Q: The target is a UPF0033 domain-containing protein, possibly just one domain of it: MIKIDVVGKDCPIPLNEFRKALRKAPTGEIIEIVGTHELSKGEIALAAEETGQEILEIDEKEGVWKIVVRKVR

The starting design is a 72-residue minibinder: SIEAYAKLLRTLSPKGLEVFLDRLEARGNEPLARRLAREIRRTGMARSRSMSARHRRFLAEFVRRQEARAAQ

Backbone model:
Amino acid sequence: MIKIDVVGKDCPIPLNEFRKALRKAPTGEIIEIVGTHELSKGEIALAAEETGQEILEIDEKEGVWKIVVRKVR
Amino acid sequence: SIEAYAKLLRTLSPKGLEVFLDRLEARGNEPLARRLAREIRRTGMARSRSMSARHRRFLAEFVRRQEARAAQ
Repeated sequence: MIKIDVVGKDCPIPLNEFRKALRKAPTGEIIEIVGTHELSKGEIALAAEETGQEILEIDEKEGVWKIVVRKVR
Repeated sequence: SIEAYAKLLRTLSPKGLEVFLDRLEARGNEPLARRLAREIRRTGMARSRSMSARHRRFLAEFVRRQEARAAQ
């Protein structure tokens, strides 16, 4: 599992960190990213969809969102 | 899972939601779009008082588009 903490970070940092982790991850790897920037939440979900990855979980509590993605291709 | 996408739709701002739905449709993933529309309808998300009127309108318009396509 790769864990990314971008709490308190604004664009473009959260999306860039997600894309970097996705490039490095082997197929089958789980990527967990947590952050607070609202538009980056949507952008990360779209990036996972556009690259054909599987979104396992999206959750949010007290302004902190979490997205969990499995690299499948 | 469809549940993860439904959670995303509920937690996005109106602007984030508009961008997400536009990009999803532009990608052309009809099966996912149809599944999302069914989930939005099933849960009553487009009528939820916990969301702004803009948020509800974007969801309702998305559902109508998918239902129209499914009827063809």

Where do they meet?

A: The binder covers a helical stretch of the target, Glu38 to Glu50, and a strand, Ile55 to Glu60. The site is acidic, with hydrophobic footholds at Leu46, Ile55 and Ile58. Every structure and outcome here is a computed prediction, not a laboratory measurement.

Q: Call the best design so far the parent. Binder Phe20, in helix 2, rests on target Leu46. What's the effect of F20W on binding?

A: Negative, by prediction. The candidate cannot be placed reliably, so contacts offer no explanation, though the larger ring may not fit. Phe20 stays.

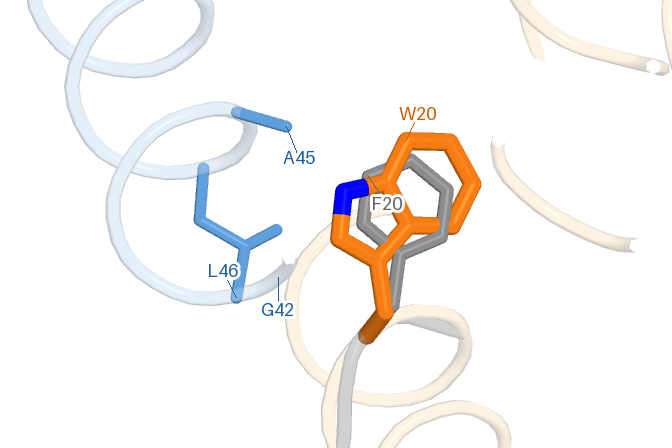
F20W overlaid on the parent's pose by target Gly42, Ala45 and Leu46, with the old side chain gray, the new one orange and target residues blue. Each close-up shows one of several predicted models, with close polar atoms joined by dashes; the text follows the consensus of the predictions, so the two can differ.

Q: Binder Ala4, in helix 1, grazes target Ile55, Glu57 and Ile58. Is the A4P candidate a weaker or stronger partner?

A: Much stronger, as modelled, and it becomes the parent. Pro4 settles against all three, although binder Ser1 loses its backbone hydrogen bond to target Ile55 and binder Thr11 leaves target Glu60. The ring probably fills a gap, and proline is often tolerated in a helix's first turn.

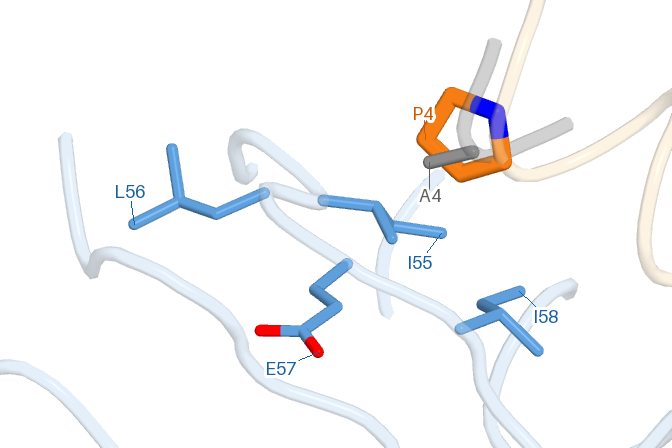
A4P beside target Ile55 through Ile58.

Q: Binder Arg23, in helix 2, lies against target Glu43 and forms a salt bridge with it. Give me a call on R23Y: keep, cut, or indifferent?

A: Cut; predicted binding worsens sharply, leaving no dependable pose. Tyrosine lacks the positive charge that likely suits this acidic spot.

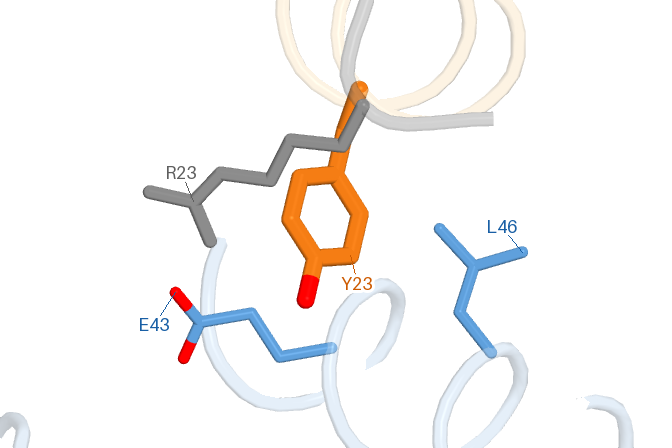
R23Y beside target Glu43 and Leu46.

Q: Binder Leu12, in the loop after helix 1, leans on target Lys41. What's the effect of L12Y?

A: Strongly negative, by prediction. Tyr12 touches target Glu38 and Lys41 and hydrogen-bonds to the Gly42 backbone. Binder Lys7 and Thr11 gain packing, but the binder's links from Lys7, Arg27 and Asn29 to target Asp59, Glu50 and Glu49, respectively, disappear. Accommodating the hydroxyl may strain the wider interface.

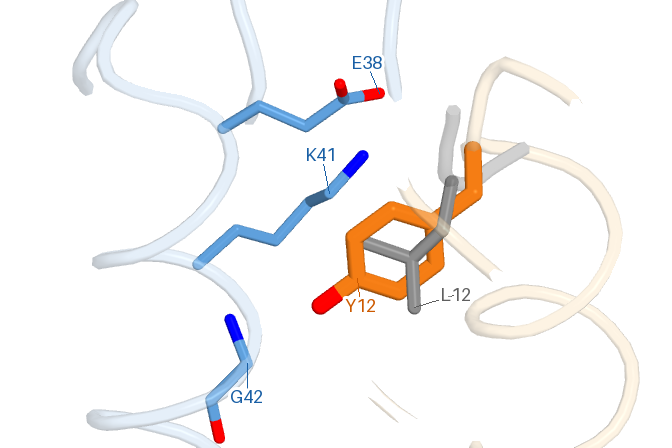
L12Y among target Glu38, Lys41 and Gly42.

Q: Binder Lys15 in helix 2 brushes target Leu39, while the binder's loop Asn29 hydrogen-bonds to target Glu49 and its helix 3 Leu32 packs there. Is K15R/N29R/L32A weaker or stronger?

A: Far weaker, the prediction suggests, with no trustworthy placement. Disturbing both contacts with Glu49 could be responsible, but the mutations aren't separated.

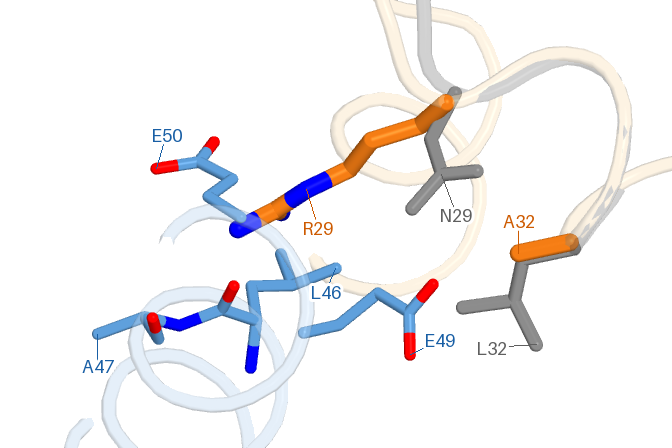
N29R and L32A overlaid on the parent's pose near target Leu46, Glu49 and Glu50.

Q: Binder Pro4 sits against target Ile55, Glu57 and Ile58. Your call on P4L?

A: Cut; computed binding worsens. Leucine touches the same residues, and binder Tyr5, Lys7 and Ser13 gain hydrogen bonds while Asn29 loses one. Those contacts don't explain the decline.

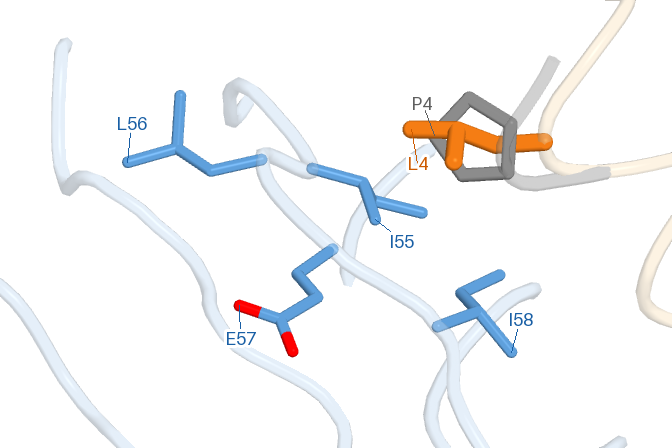
P4L beside target Ile55 through Ile58.

Q: Binder Lys7 in helix 1 pairs with target Asp59; in helix 2, binder Val19 touches target Leu39 and binder Arg23 pairs with target Glu43. What does K7H/V19R/R23N do?

A: The predicted effect is negative, and the binder shifts. Its His7 meets target Ile58, its Asn23 meets target Glu50, and its Arg19 takes over the bridge to target Glu43 while touching Leu46. Binder Leu8 and Leu12 leave target Lys41, and the bridges to target Asp59 and Glu50 vanish, perhaps outweighing the gains.

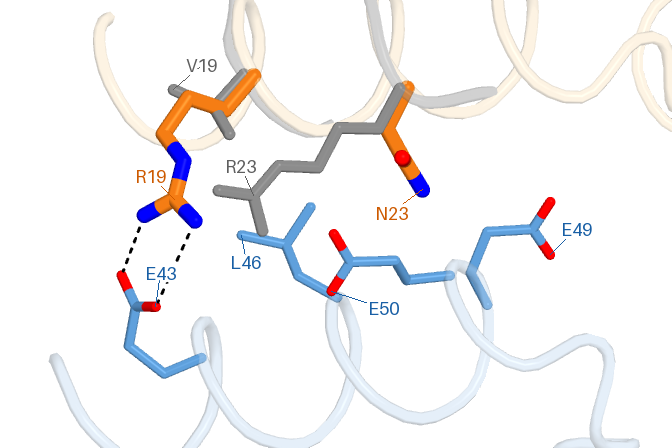
R23N and V19R near target Glu43, Leu46, Glu49 and Glu50, with the parent overlaid on the new pose.

Q: Binder Leu12 contacts target Lys41. Does L12V make a weaker or stronger partner?

A: Much weaker, as modelled, without a settled pose. Valine may be too short to reach the lysine's hydrocarbon stem.

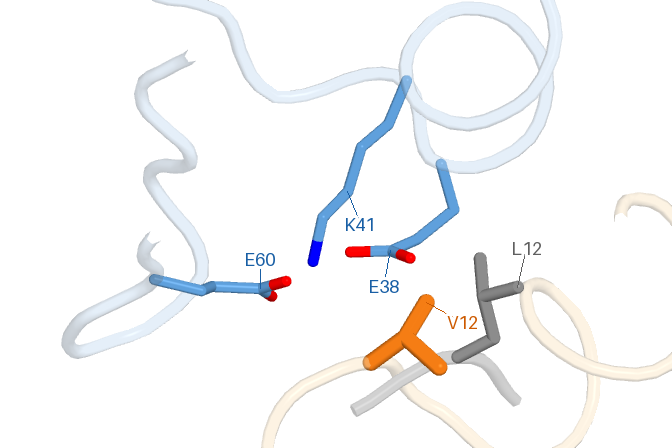
L12V near target Glu38, Lys41 and Glu60.

Q: Binder Pro4 covers the target strand, binder Arg23 bridges to target Glu43, and binder Leu24 in helix 2 touches target Leu46. Keep or cut P4V/R23M/L24V?

A: Cut; expected binding falls. Val4 retains the strand contacts, Met23 lies on target Glu43 and Leu46 without a salt bridge, and Val24 hardly reaches Leu46. Lost charge pairing and thinner packing are both plausible causes.

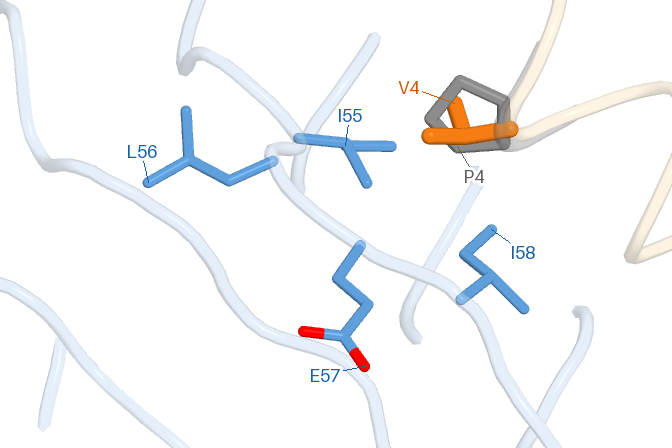
P4V beside target Ile55 through Ile58.

Q: Binder Lys7 pairs with target Asp59, binder Phe20 covers target Gly42 and Leu46, and binder Leu24 also meets Leu46. What's the effect of K7W/F20Y/L24A?

A: Severely negative, by prediction, and no convincing arrangement emerges. Removing a charge while altering the hydrophobic center may be too much, though no single mutation can be blamed.

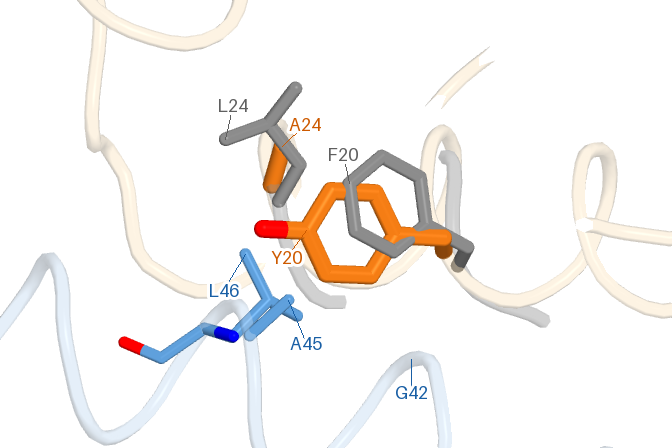
F20Y and L24A overlaid on the parent's pose by target Gly42, Ala45 and Leu46.

Q: The binder's loop Ser13 skims target Glu38. Its helix 2 Arg23 and Arg27 bridge to target Glu43 and Glu50, with Arg27 also lying on target Leu46. Is S13D/R23K/R27K weaker or stronger?

A: Far weaker, as computed, with its placement uncertain. Aspartate may repel Glu38, and lysine, despite its charge, may not match arginine's reach.

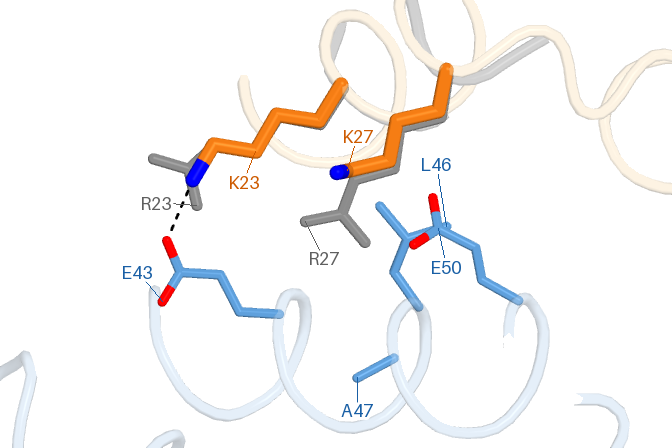
R27K and R23K near target Glu43, Leu46, Ala47 and Glu50.

Q: Binder Asn29 hydrogen-bonds to target Glu49 from a loop. What's the call on N29L?

A: Keep; predicted binding improves greatly, making this the parent. Leu29 nestles against target Glu49 and Glu50, probably using the carbon stems of these charged residues. Binder Lys7 and Thr11 gain packing on target Ile58 and Glu60, and binder Ser13 gains a hydrogen bond to target Glu38.

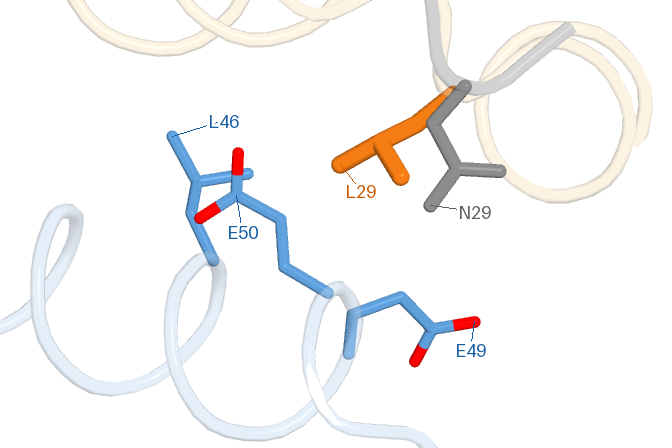
N29L beside target Leu46, Glu49 and Glu50.

Q: Binder Ser13 now hydrogen-bonds to target Glu38 through both backbone and side chain. The effect of S13Q?

A: Negative, as modelled. Gln13 keeps the backbone bond but trades the other for packing, apparently a poor exchange.

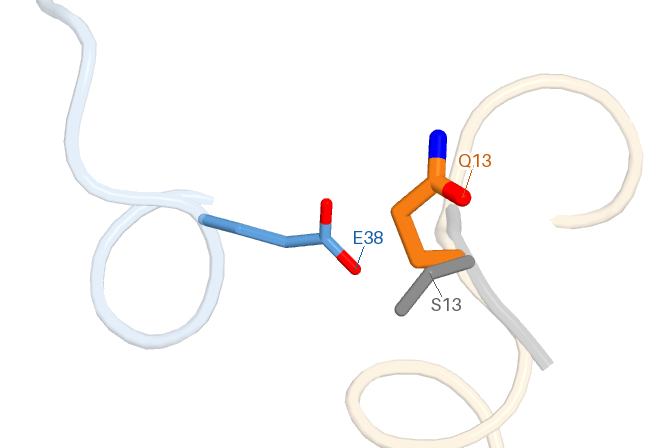
S13Q beside target Glu38.

Q: Binder Glu39, in helix 3, has no consistent contact with the target. Is E39Y weaker or stronger?

A: Apparently neither, by prediction, so the parent stays. Tyr39 doesn't engage the target either. Binder Lys7 and Thr11 lose some packing at no evident cost.

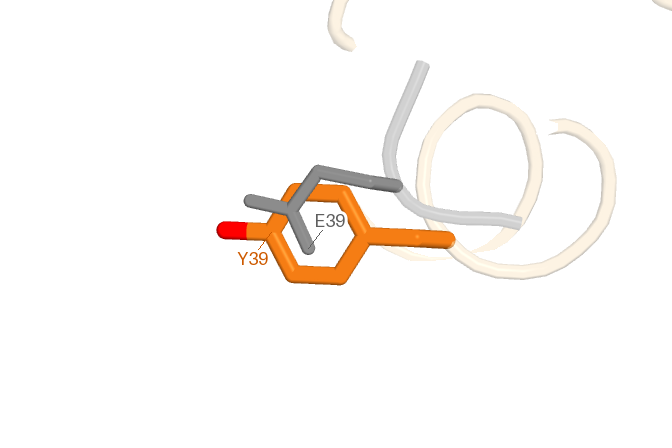
E39Y, with no target residue close enough to draw.

Q: Binder Pro4 touches the target strand, binder Arg10 in helix 1 has no lasting target contact, and binder Leu29 covers target Glu49 and Glu50. Your call on P4L/R10E/L29R?

A: Cut; computed binding drops steeply, and the pose is unresolved. P4L already hurt an earlier parent. Losing Leu29 and adding negative charge against an acidic target could compound that.

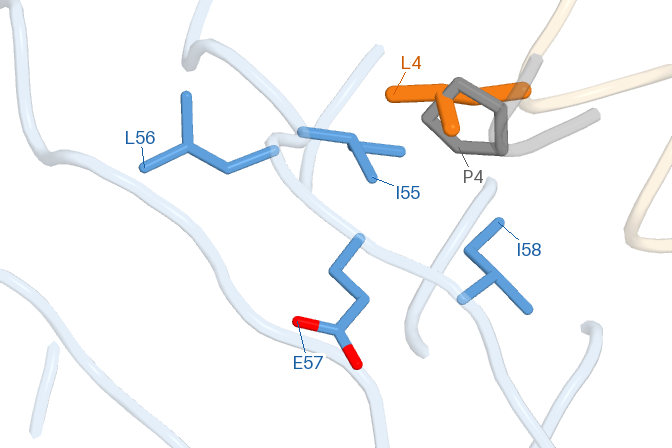
P4L near target Ile55 through Ile58.

Q: Binder Ser13 still holds target Glu38 by backbone and side chain. What's the effect of S13N?

A: Negative, the prediction says. Like glutamine, asparagine rests against Glu38 and retains only the backbone bond. Serine's short hydroxyl seems better placed than either amide.

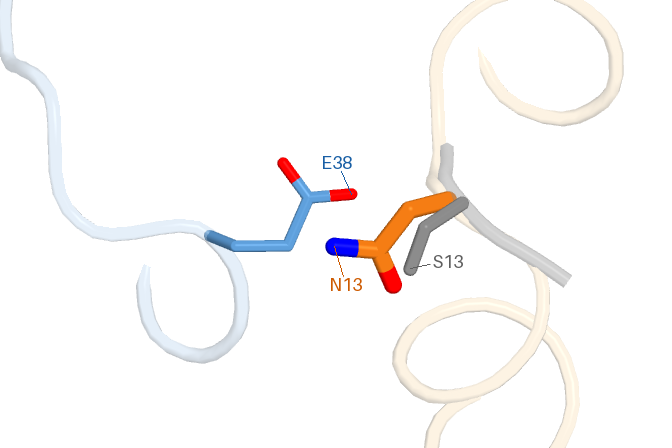
S13N beside target Glu38.

Q: Binder Pro4 meets target Ile55, Glu57 and Ile58, binder Leu12 meets target Glu38 and Lys41, and binder Pro31 in helix 3 makes no regular contact. Is P4I/L12F/P31D weaker or stronger?

A: Stronger, as modelled, and all three carry forward. Ile4 lies on target Ile55, Leu56 and Ile58, Phe12 keeps leucine's partners, and Asp31 stays unengaged. Binder Tyr5 adds packing on target Glu49 and binder Lys7 bonds to the target's Ile58 backbone, though binder Arg27 nears the like-charged target Arg19. Phenylalanine may supply bulk without tyrosine's hydroxyl, but no mutation can be credited alone.

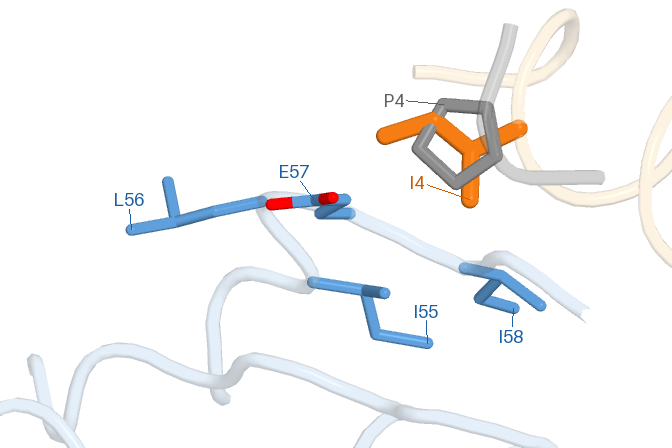
P4I beside target Ile55 through Ile58.

Q: Binder Ile4 contacts target Ile55, Leu56 and Ile58. Keep, cut, or indifferent on I4F?

A: Cut; predicted binding worsens. Phe4 adds target Glu57 to those contacts, and binder Lys7 gains packing on target Asp59. That doesn't account for the loss, though the ring may be too bulky.

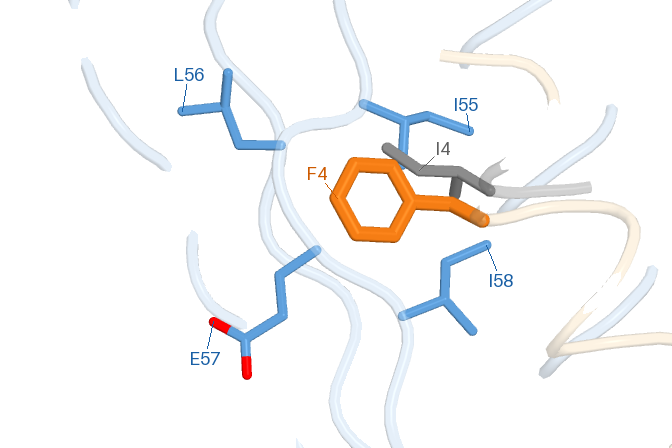
I4F beside target Ile55 through Ile58.

Q: Binder Arg54, in helix 4, has no stable partner on the target. What's the effect of R54E?

A: Neutral, by prediction, so it isn't adopted. Binder Arg23 regains packing on target Glu43, but Glu54 remains away from the interface, which likely explains the tolerated charge reversal.

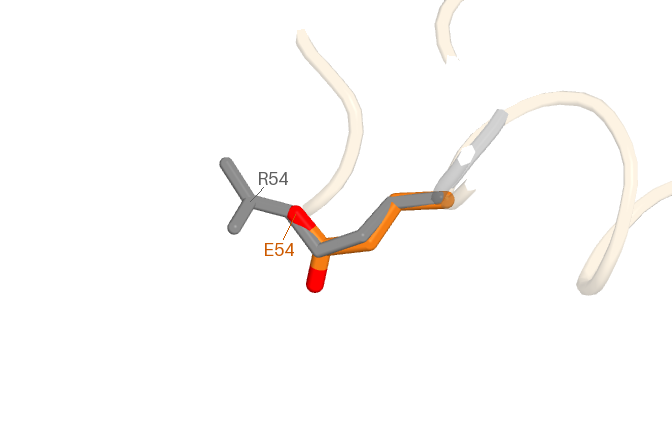
R54E, with no target residue near enough to show.

Q: Which design comes out best overall?

A: The one carrying A4I/L12F/N29L/P31D, predicted to bind far better than the start, with a confidently modelled interface: SIEIYAKLLRTFSPKGLEVFLDRLEARGLEDLARRLAREIRRTGMARSRSMSARHRRFLAEFVRRQEARAAQ

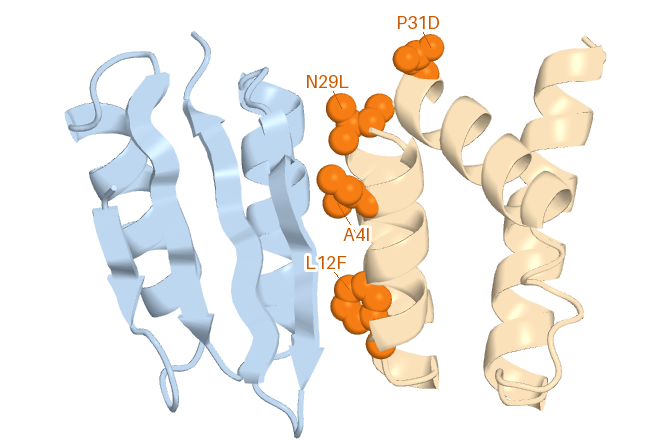
The final complex, with the target pale blue, the binder pale orange and side chains that differ from the start as orange spheres.

Q: What does this target want from a binder?

A: The predictions favor fitted hydrophobic packing bordered by positive charges. Along the target strand, binder position 4 does well with proline, or with isoleucine alongside Phe12 and Asp31. Binder Tyr5 and Leu8 span the target's strand and helix. Position 12 suits leucine, or phenylalanine in that combination, against target Lys41, while position 13 favors serine for bonding to target Glu38.

Binder Phe20 and Leu24 cover target Leu46, binder Leu29 packs on target Glu49 and Glu50, and binder Leu32 joins it at Glu49. Binder Lys7, Arg23 and Arg27 pair with target Asp59, Glu43 and Glu50, respectively.

On the binder, the predictions argue against removing those charges, and against leucine or phenylalanine at 4, tyrosine or valine at 12, amides at 13 and tryptophan at 20. The distant mutations at 39 and 54 bring no predicted gain, and extra contacts alone are a poor guide to a better design.